The target is an SRPBCC family protein from Pseudomonadota.

Target sequence: MAKVKMSTPLPVPADQVWKLIGGFNALPDWHPAVQKSELADGGRVRRLQLLGGASLVERMESFDDNDHVYTYSIEKGALPVANYKSTVRVRQDEGKEGCVVEWSGDFVPAGVPENDAVATMQGIYQAGLDNLRKLFNV

Starting nanobody, numbered sequentially along the chain: QVQLQESGGGLVQPGGSLRLSCAASGSNFSGLVMGWYRQAPGKQRELVAAIDFFGNTNYADSVKGRFTISRDNAKNTVYLQMNSLKPEDTAVYYCTAFDFSGFRRYWGQGTQVTVSS

In silico complex, binder last:
């Protein structure tokens, strides 16, 4: 079982960041690898079109708007992982105006060496977190 | 880094077939999303076909049923079998790869396909 956990601080309140990233259909608004997202199954599934022409289907497993966190899995994927479970969270810095965006995943490598699967997920998380810093002028 | 080398282009009659190949070199080939784009004169580059790590494919509507993309991870090669070729398929065909680990797209130099009597 491989794990990736990445984060970035942002100098704005958690609520402000969550308004941008907390919607399950919001990836095209903030993640540069995602060209299109369409909801299905009552909003519990997102069908994604990625850079490179690949498709990805993800299922929401839990959503907590008050705690600024959701979890999801991959139903059908363009990524070299299986048994994928991921968490997106925005956590308010106590007593400060800033927050921390956290993105983590647990998975088994599929069709590639573990280091390649880990590097793929790190690249995806890094690209999203880097773009969030750009969007909030950091 | 990834380098891409295309081959197999040329002149073919309408109704004919060609097979394009794209050899990739560098690390992480099996972790790449591979594909083919094409660009006709005066047109924007458009997706033709893509294939992911598991062999799932995606095709432009204009080529469905006529073109087949495949990959051979042991040879670090992706193929585009083009059947029932039409004059409208005339274009420069580019092999492309997307590497999520480096968040980077790579392009080949392109190979000309001309469908003409």
């Amino acid at each position: 079982m491989a794990k990736v956990k990445m984060s970035t601080p942002l100098p704005v309140p958690a609520d402000q960041v969550w308004k941008l990233i907390g919607g399950f259909n919001a990836l095209p608004d903030w993640h540069p690898a995602v060209q299109k997202s369409e909801l299905a199954d009552g909003g519990r599934v997102r069908r994604l079109q990625l850079l490179g022409g690949a498709s990805l289907v993800e299922r929401m497993e839990s959503f907590d708007d008050n705690d600024h966190v959701y979890t999801y899995s991959i139903e059908k994927g363009a990524l070299p992982v299986a048994n994928y479970k991921s968490t997106v969270r925005v956590r308010q810095d106590e007593g400060k105006e800033g927050c921390v965006v956290e993105w983590s995943g647990d998975f088994v490598p599929a069709g590639v060496p573990e280091n390649d699967a880990v590097a793929t997920m790190q690249g995806i998380y890094q690209a999203g977190l880097d773009n969030l810093r750009k969007l909030f002028n950091v | 880094q990834v380098q891409l080398q295309e081959s197999g282009g040329g002149l073919v009659q309408p109704g004919g077939s060609l097979r394009l190949s794209c050899a990739a070199s560098g690390s992480n080939f099996s972790g790449l999303v591979m594909g083919w784009y094409r660009q006709a004169p005066g047109k924007q580059r458009e997706l033709v076909a893509a294939i992911d790590f598991f062999g799932n494919t995606n095709y432009a509507d204009s080529v469905k049923g006529r073109f087949t993309i495949s990959r051979d991870n042991a040879k670090n090669t992706v193929y585009l079998q083009m059947n029932s070729l039409k004059p409208e398929d005339t274009a420069v065909y580019y092999c492309t790869a997307f590497d999520f680990s480096g968040f980077r797209r790579y392009w080949g130099q392109g190979t000309q396909v001309t469908v003409s009597s």

All structures and binding effects here are predictions from modelled interfaces, not measurements.

## Step 1: F53->K

The binder's F53, in CDR2, rests against the target loop residues A78, L79 and P80. Lysine here is expected to hurt greatly, and the parent sequence, the best design so far, is kept. The variant has no reliably predicted binding position, perhaps because a charge is poorly accommodated on this nonpolar loop.

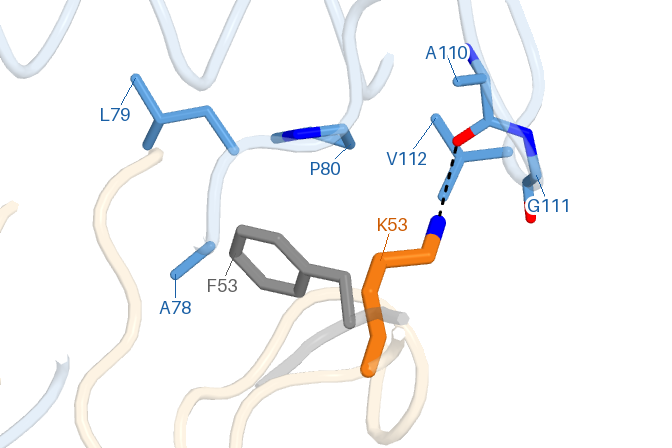
F53->K near target A78, L79 and P80, with the old side chain gray, the new one orange and target residues blue. The close-ups each come from a single predicted structure, whose polar contacts are dashed; some don't hold up in repeat predictions, and the text doesn't count them.

## Step 2: S101->L

In CDR3, S101 touches A119 on a target helix. The substitution is expected to hurt badly and is dropped. Leucine reaches target D116 as well as A119, and the binder's F100 gains target T120, but its F103 loses target L51. The extra bulk may shift CDR3, so added contacts need not mean a better fit.

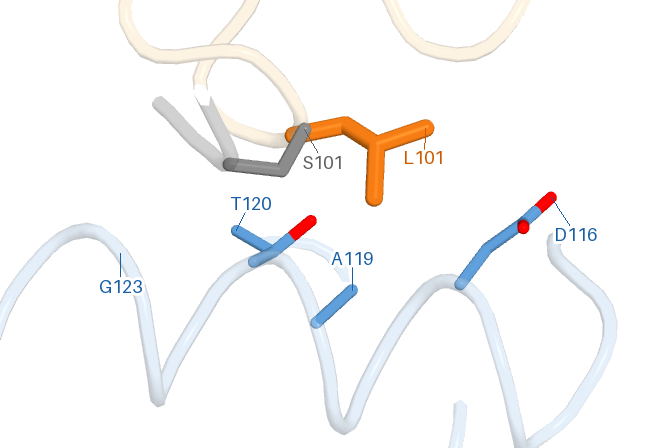
S101->L beside target D116, A119 and T120.

## Step 3: N58->F

N58 in CDR2 hydrogen-bonds to the backbone of target G53. Phenylalanine is expected to hurt, so asparagine stays. The ring only grazes G53, apparently giving up a hydrogen bond for very little packing.

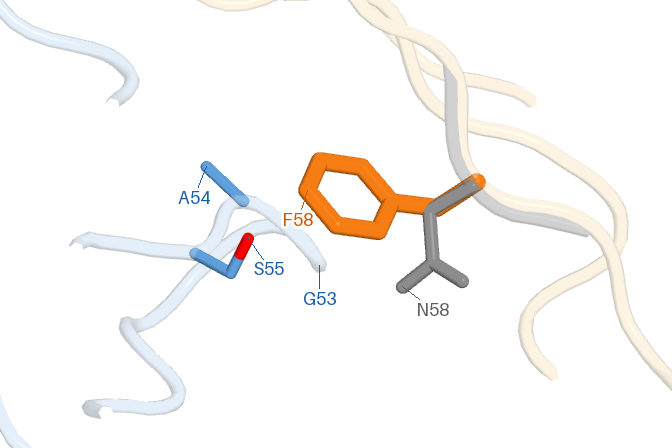
N58->F near target G53, A54 and S55.

## Step 4: F100->P/R105->G

Within CDR3, F100 nestles among target A33, L50, L79 and I124, while R105 just brushes target L51 and G52. Together the substitutions are expected to hurt severely, and neither is kept. No dependable complex emerges. Losing a ring that bridges several hydrophobic residues is a likely cause, though proline and glycine could also reshape the loop.

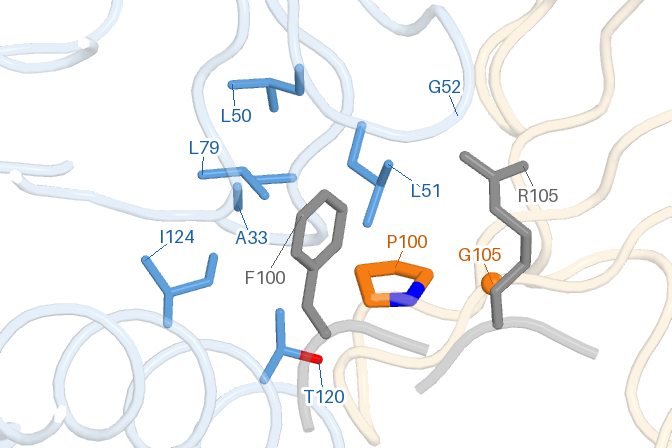
F100->P/R105->G with target A33, L50, L51, G52, L79 and I124.

## Step 5: F100->V/S101->I

Branched nonpolar side chains replace the binder's F100, in the target's hydrophobic patch, and S101, next to target A119. This pair is expected to hurt greatly, leaving the parent sequence unchanged. The binder's placement becomes uncertain. Valine may be too short to span the patch, and isoleucine may crowd the helix.

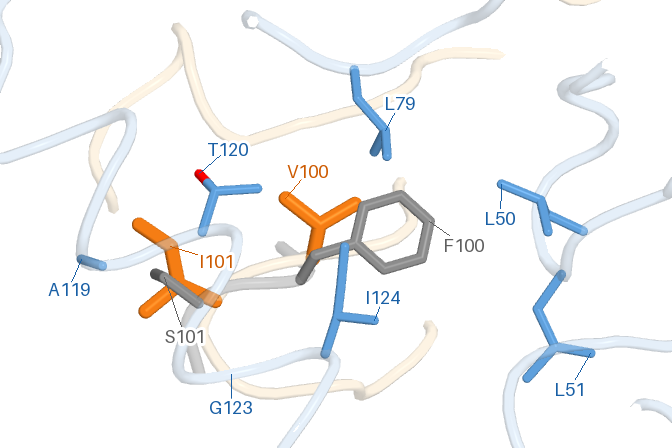
F100->V/S101->I among target L50, L79, A119 and I124.

## Step 6: F100->T/S101->K

The same binder positions, facing the hydrophobic patch and target A119, now receive polar side chains. The change is expected to hurt badly and is discarded. There is no trustworthy structure to inspect, but threonine offers less nonpolar surface than phenylalanine, and lysine is much longer than serine. Either could be responsible.

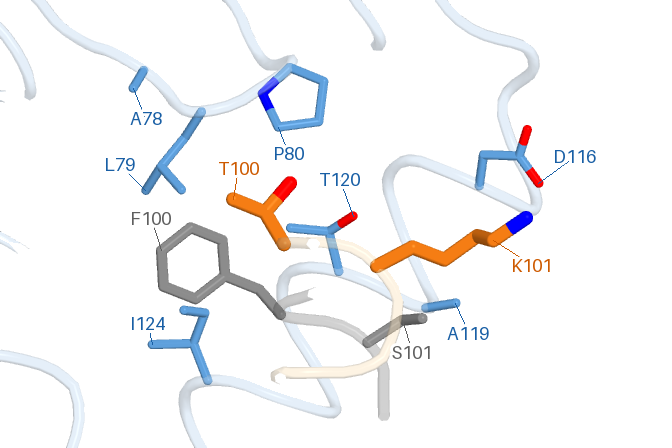
F100->T/S101->K near target L79, D116, A119 and I124.

## Step 7: F98->R

F98 in CDR3 lies against target L51. Arginine is expected to hurt severely, so F98 remains. The variant cannot be placed with confidence. A charged group is costly to strip of water, and a leucine side chain offers no polar partner in return, which may explain the result.

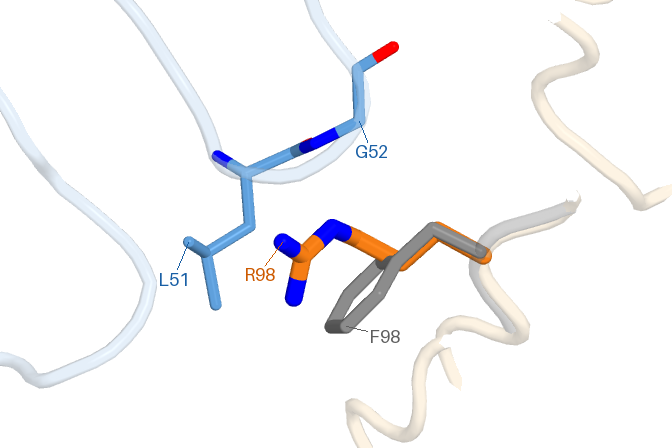
F98->R, overlaid on the parent's pose, beside target L51 and G52.

## Step 8: F54->T/S101->N

The binder's F54, in CDR2, contacts target L79, P80 and A110, and its S101 contacts target A119. The combination is expected to hurt greatly and is not carried forward. Modelling yields no convincing arrangement. Threonine may fall short of the target loop, or asparagine may be too large beside the helix.

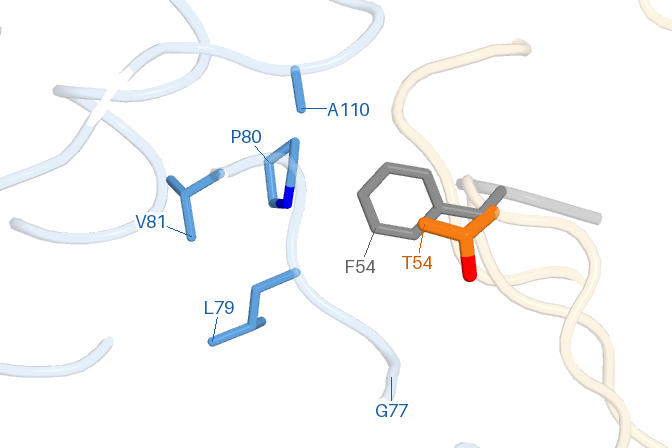
F54->T near target L79, P80 and A110.

## Step 9: N28->D/S101->T

N28 in CDR1 lightly touches target D116, on the helix where the binder's S101 meets A119. These substitutions are expected to hurt badly, and the parent sequence stands. Threonine keeps the A119 contact, while the new aspartate sits close to the like-charged D116. Repulsion is a plausible cause, although threonine's extra methyl group may contribute.

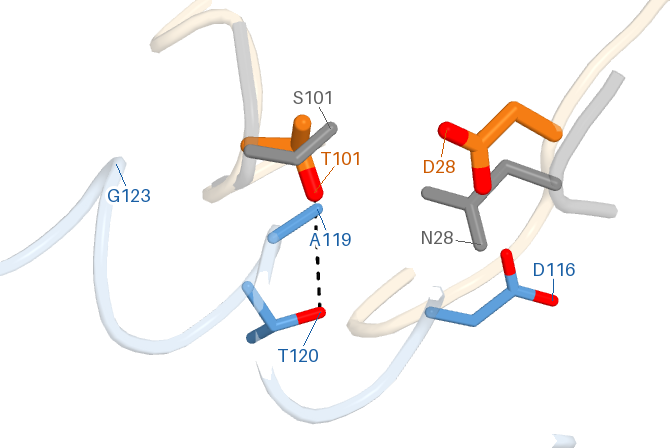
N28->D/S101->T beside target D116, A119 and T120.

## Step 10: F53->P/S101->A

The binder's F53 covers target A78, L79 and P80, and its S101 meets target A119. This pair is expected to help, and the variant becomes the parent sequence.

Alanine keeps the A119 contact, while proline only skims target A78. Elsewhere, the binder's N58 gains a hydrogen bond to target S55, and its F54 loses target P80. Proline may hold CDR2 in a useful shape, and alanine may suit a tight nonpolar spot, but their contributions cannot be separated. Since the ring at 53 is dispensable here, step 1 may reflect lysine's arrival more than phenylalanine's loss.

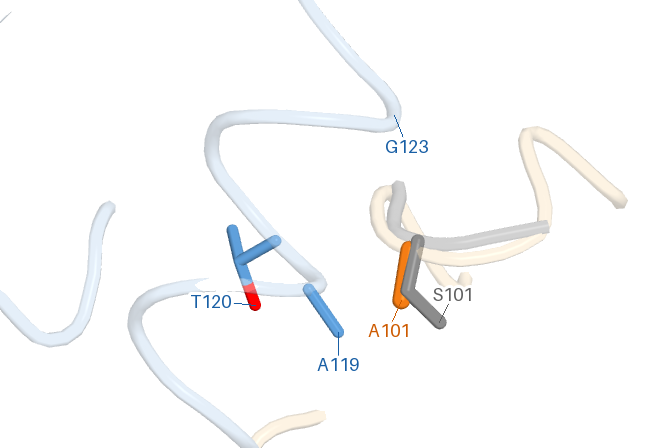
S101->A against target A119, T120 and G123.

## Step 11: D52->R/A101->L

D52 in CDR2 sits against target A78, and the binder's new A101 against target A119. Enlarging both is expected to hurt severely, so neither substitution is retained. No reliable pose is found. Leucine at 101 is already unfavorable by itself in step 2, which leaves arginine's effect unknown.

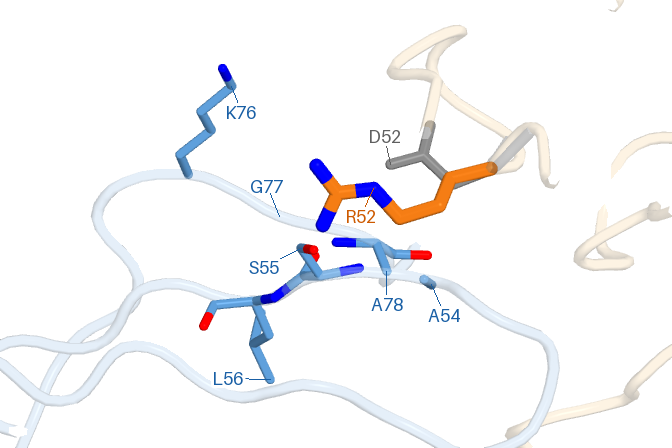
D52->R, overlaid on the parent's pose, near target S55, K76, G77 and A78.

## Step 12: S30->R/G31->V

In CDR1, S30 makes glancing contact with target G111 and V112, and G31 with V112 alone. The two substitutions together are expected to help, and both enter the parent sequence. Valine now packs against V112, while arginine stays as peripheral as serine. The binder's N56 also gains a hydrogen bond to the backbone of target G77. Added nonpolar packing is a reasonable explanation, though valine is not tested alone.

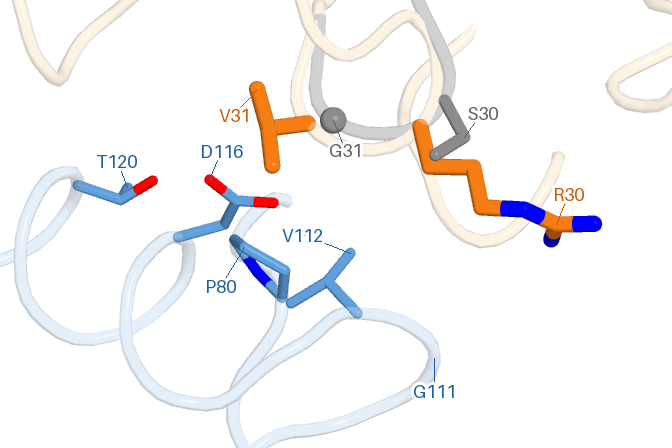
S30->R/G31->V near target G111, V112 and D116.

## Step 13: D52->G/F98->L

The binder's D52 contacts target A78, and its F98 contacts target L51. Trimming both is expected to hurt greatly, and the variant is set aside. Its binding position is unresolved. Glycine may loosen CDR2, while leucine, although hydrophobic, may not reproduce the broad face of a ring.

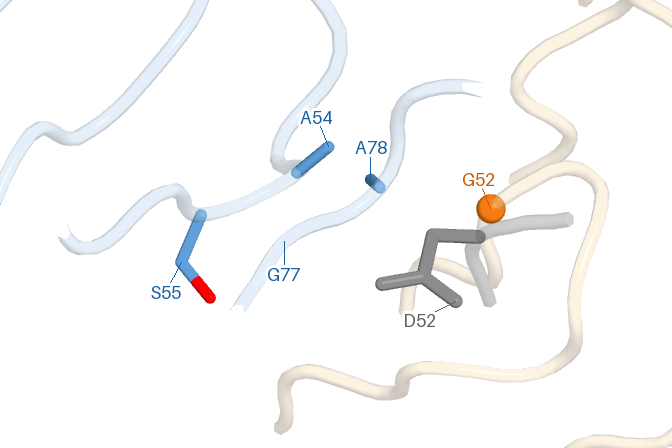
D52->G beside target A54, S55, G77 and A78.

## Step 14: F54->Q

In the current parent sequence, F54 lies across target G77, A78, L79 and A110. Glutamine is expected to help and is carried forward. It hydrogen-bonds to the backbone of target L79 and V81, and the binder's P53 now settles against target P80. Even a loop of nonpolar residues exposes polar backbone groups, and glutamine seems to have the reach to pair with them. The shorter threonine of step 8 may lack that reach.

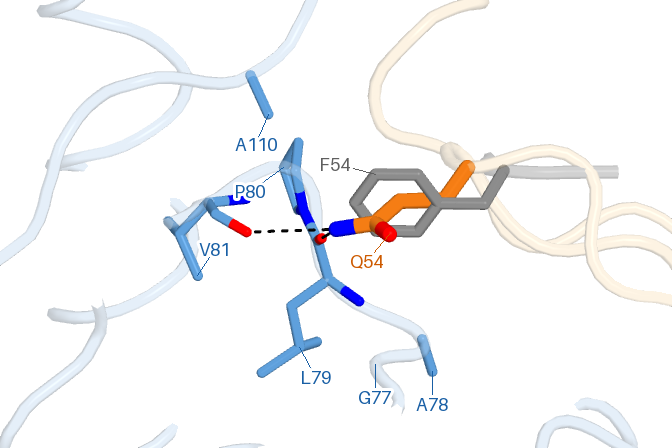
F54->Q alongside target L79, P80, V81 and A110.

## Step 15: R30->Q/F103->A

The binder's R30 grazes target G111 and V112, whereas F103 in CDR3 fits among target P32, A33, L51 and A127. The pair is expected to hurt badly and is rejected.

Q30 packs against target V112 and hydrogen-bonds to D116, but A103 scarcely reaches the ring's former site. Other contacts shift too: the binder's Q54 trades its bond with target V81 for one with A110, and its P53 leaves target P80. Losing the ring probably outweighs the new contacts.

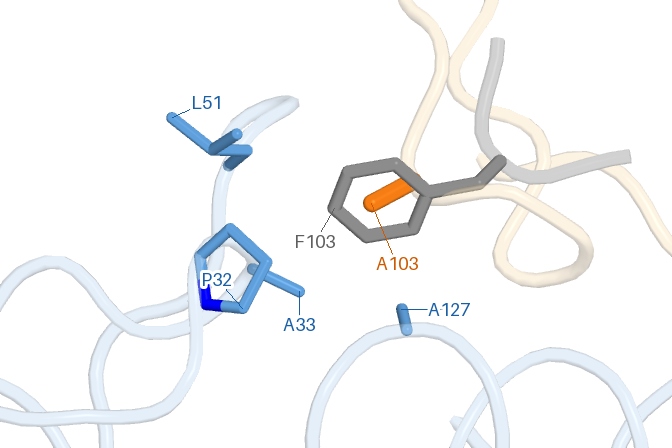
F103->A among target P32, A33, L51 and A127.

## Step 16: R30->G/R105->E

Both binder arginines make only faint contact, R30 with target G111 and V112, and R105 with target L51 and G52. Replacing them is expected to make little difference, so the parent sequence is kept. Glycine still brushes V112, and glutamate G52. Neither arginine appears to carry the interface, which points toward the lost phenylalanines in steps 4 and 15.

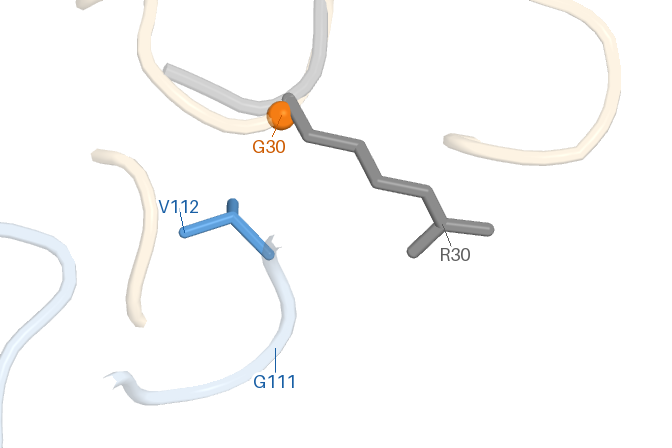
R30->G near target G111 and V112.

## Step 17: V33->G/F103->Y

V33 in CDR1 rests on target G52 and A54, and the binder's F103 on target P32, A33, L51 and A127. This change is expected to hurt severely and is not adopted. The modelled complex is too uncertain to read. Glycine removes a packing side chain, and tyrosine may push a hydroxyl into nonpolar surroundings, so either could be at fault.

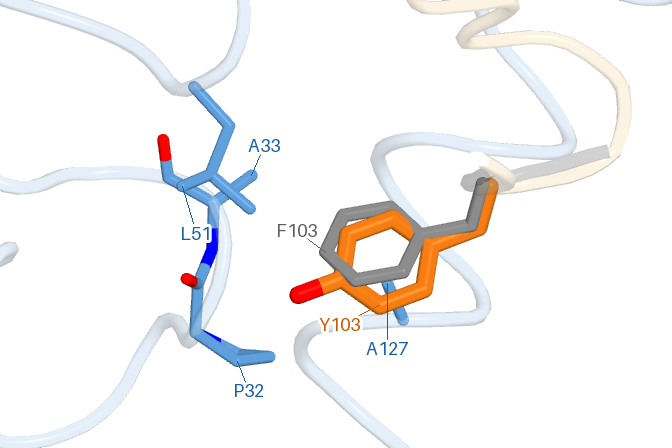
F103->Y with target P32, A33, L51 and A127.

## The final design and what the target favors

The best design comes from step 14 and carries S30->R/G31->V/F53->P/F54->Q/S101->A. It is predicted to bind far better than the starting nanobody, with a confidently modelled interface.

Final sequence: QVQLQESGGGLVQPGGSLRLSCAASGSNFRVLVMGWYRQAPGKQRELVAAIDPQGNTNYADSVKGRFTISRDNAKNTVYLQMNSLKPEDTAVYYCTAFDFAGFRRYWGQGTQVTVSS

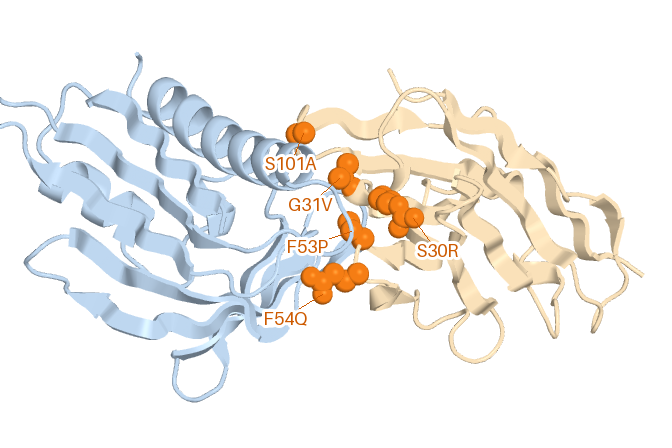
The final complex, with the target pale blue, the binder pale orange and side chains that differ from the start as orange spheres.

In CDR3, the predictions favor keeping the phenylalanines: F98 on target L51 and G52, F100 on target L50, L79 and I124, and F103 on target P32, A33, L51 and A127. Every variant that alters one fares far worse, although only F98 is changed alone. Binder position 101 appears to need a small side chain, such as alanine, against target A119.

In CDR2, they favor proline at 53 beside polar side chains that bond to the target's backbone: Q54 to L79 and V81, N56 to G77, and N58 to G53, with a further bond to target S55. In CDR1, the favored design has compact nonpolar valines at 31 and 33, and a neutral N28 that hydrogen-bonds to target D116.

Binder positions 30 and 105 look tolerant of change. The predictions argue against positive charge at 53 or 98, an aromatic ring at 58, bulk at 101 and, less certainly, negative charge at 28.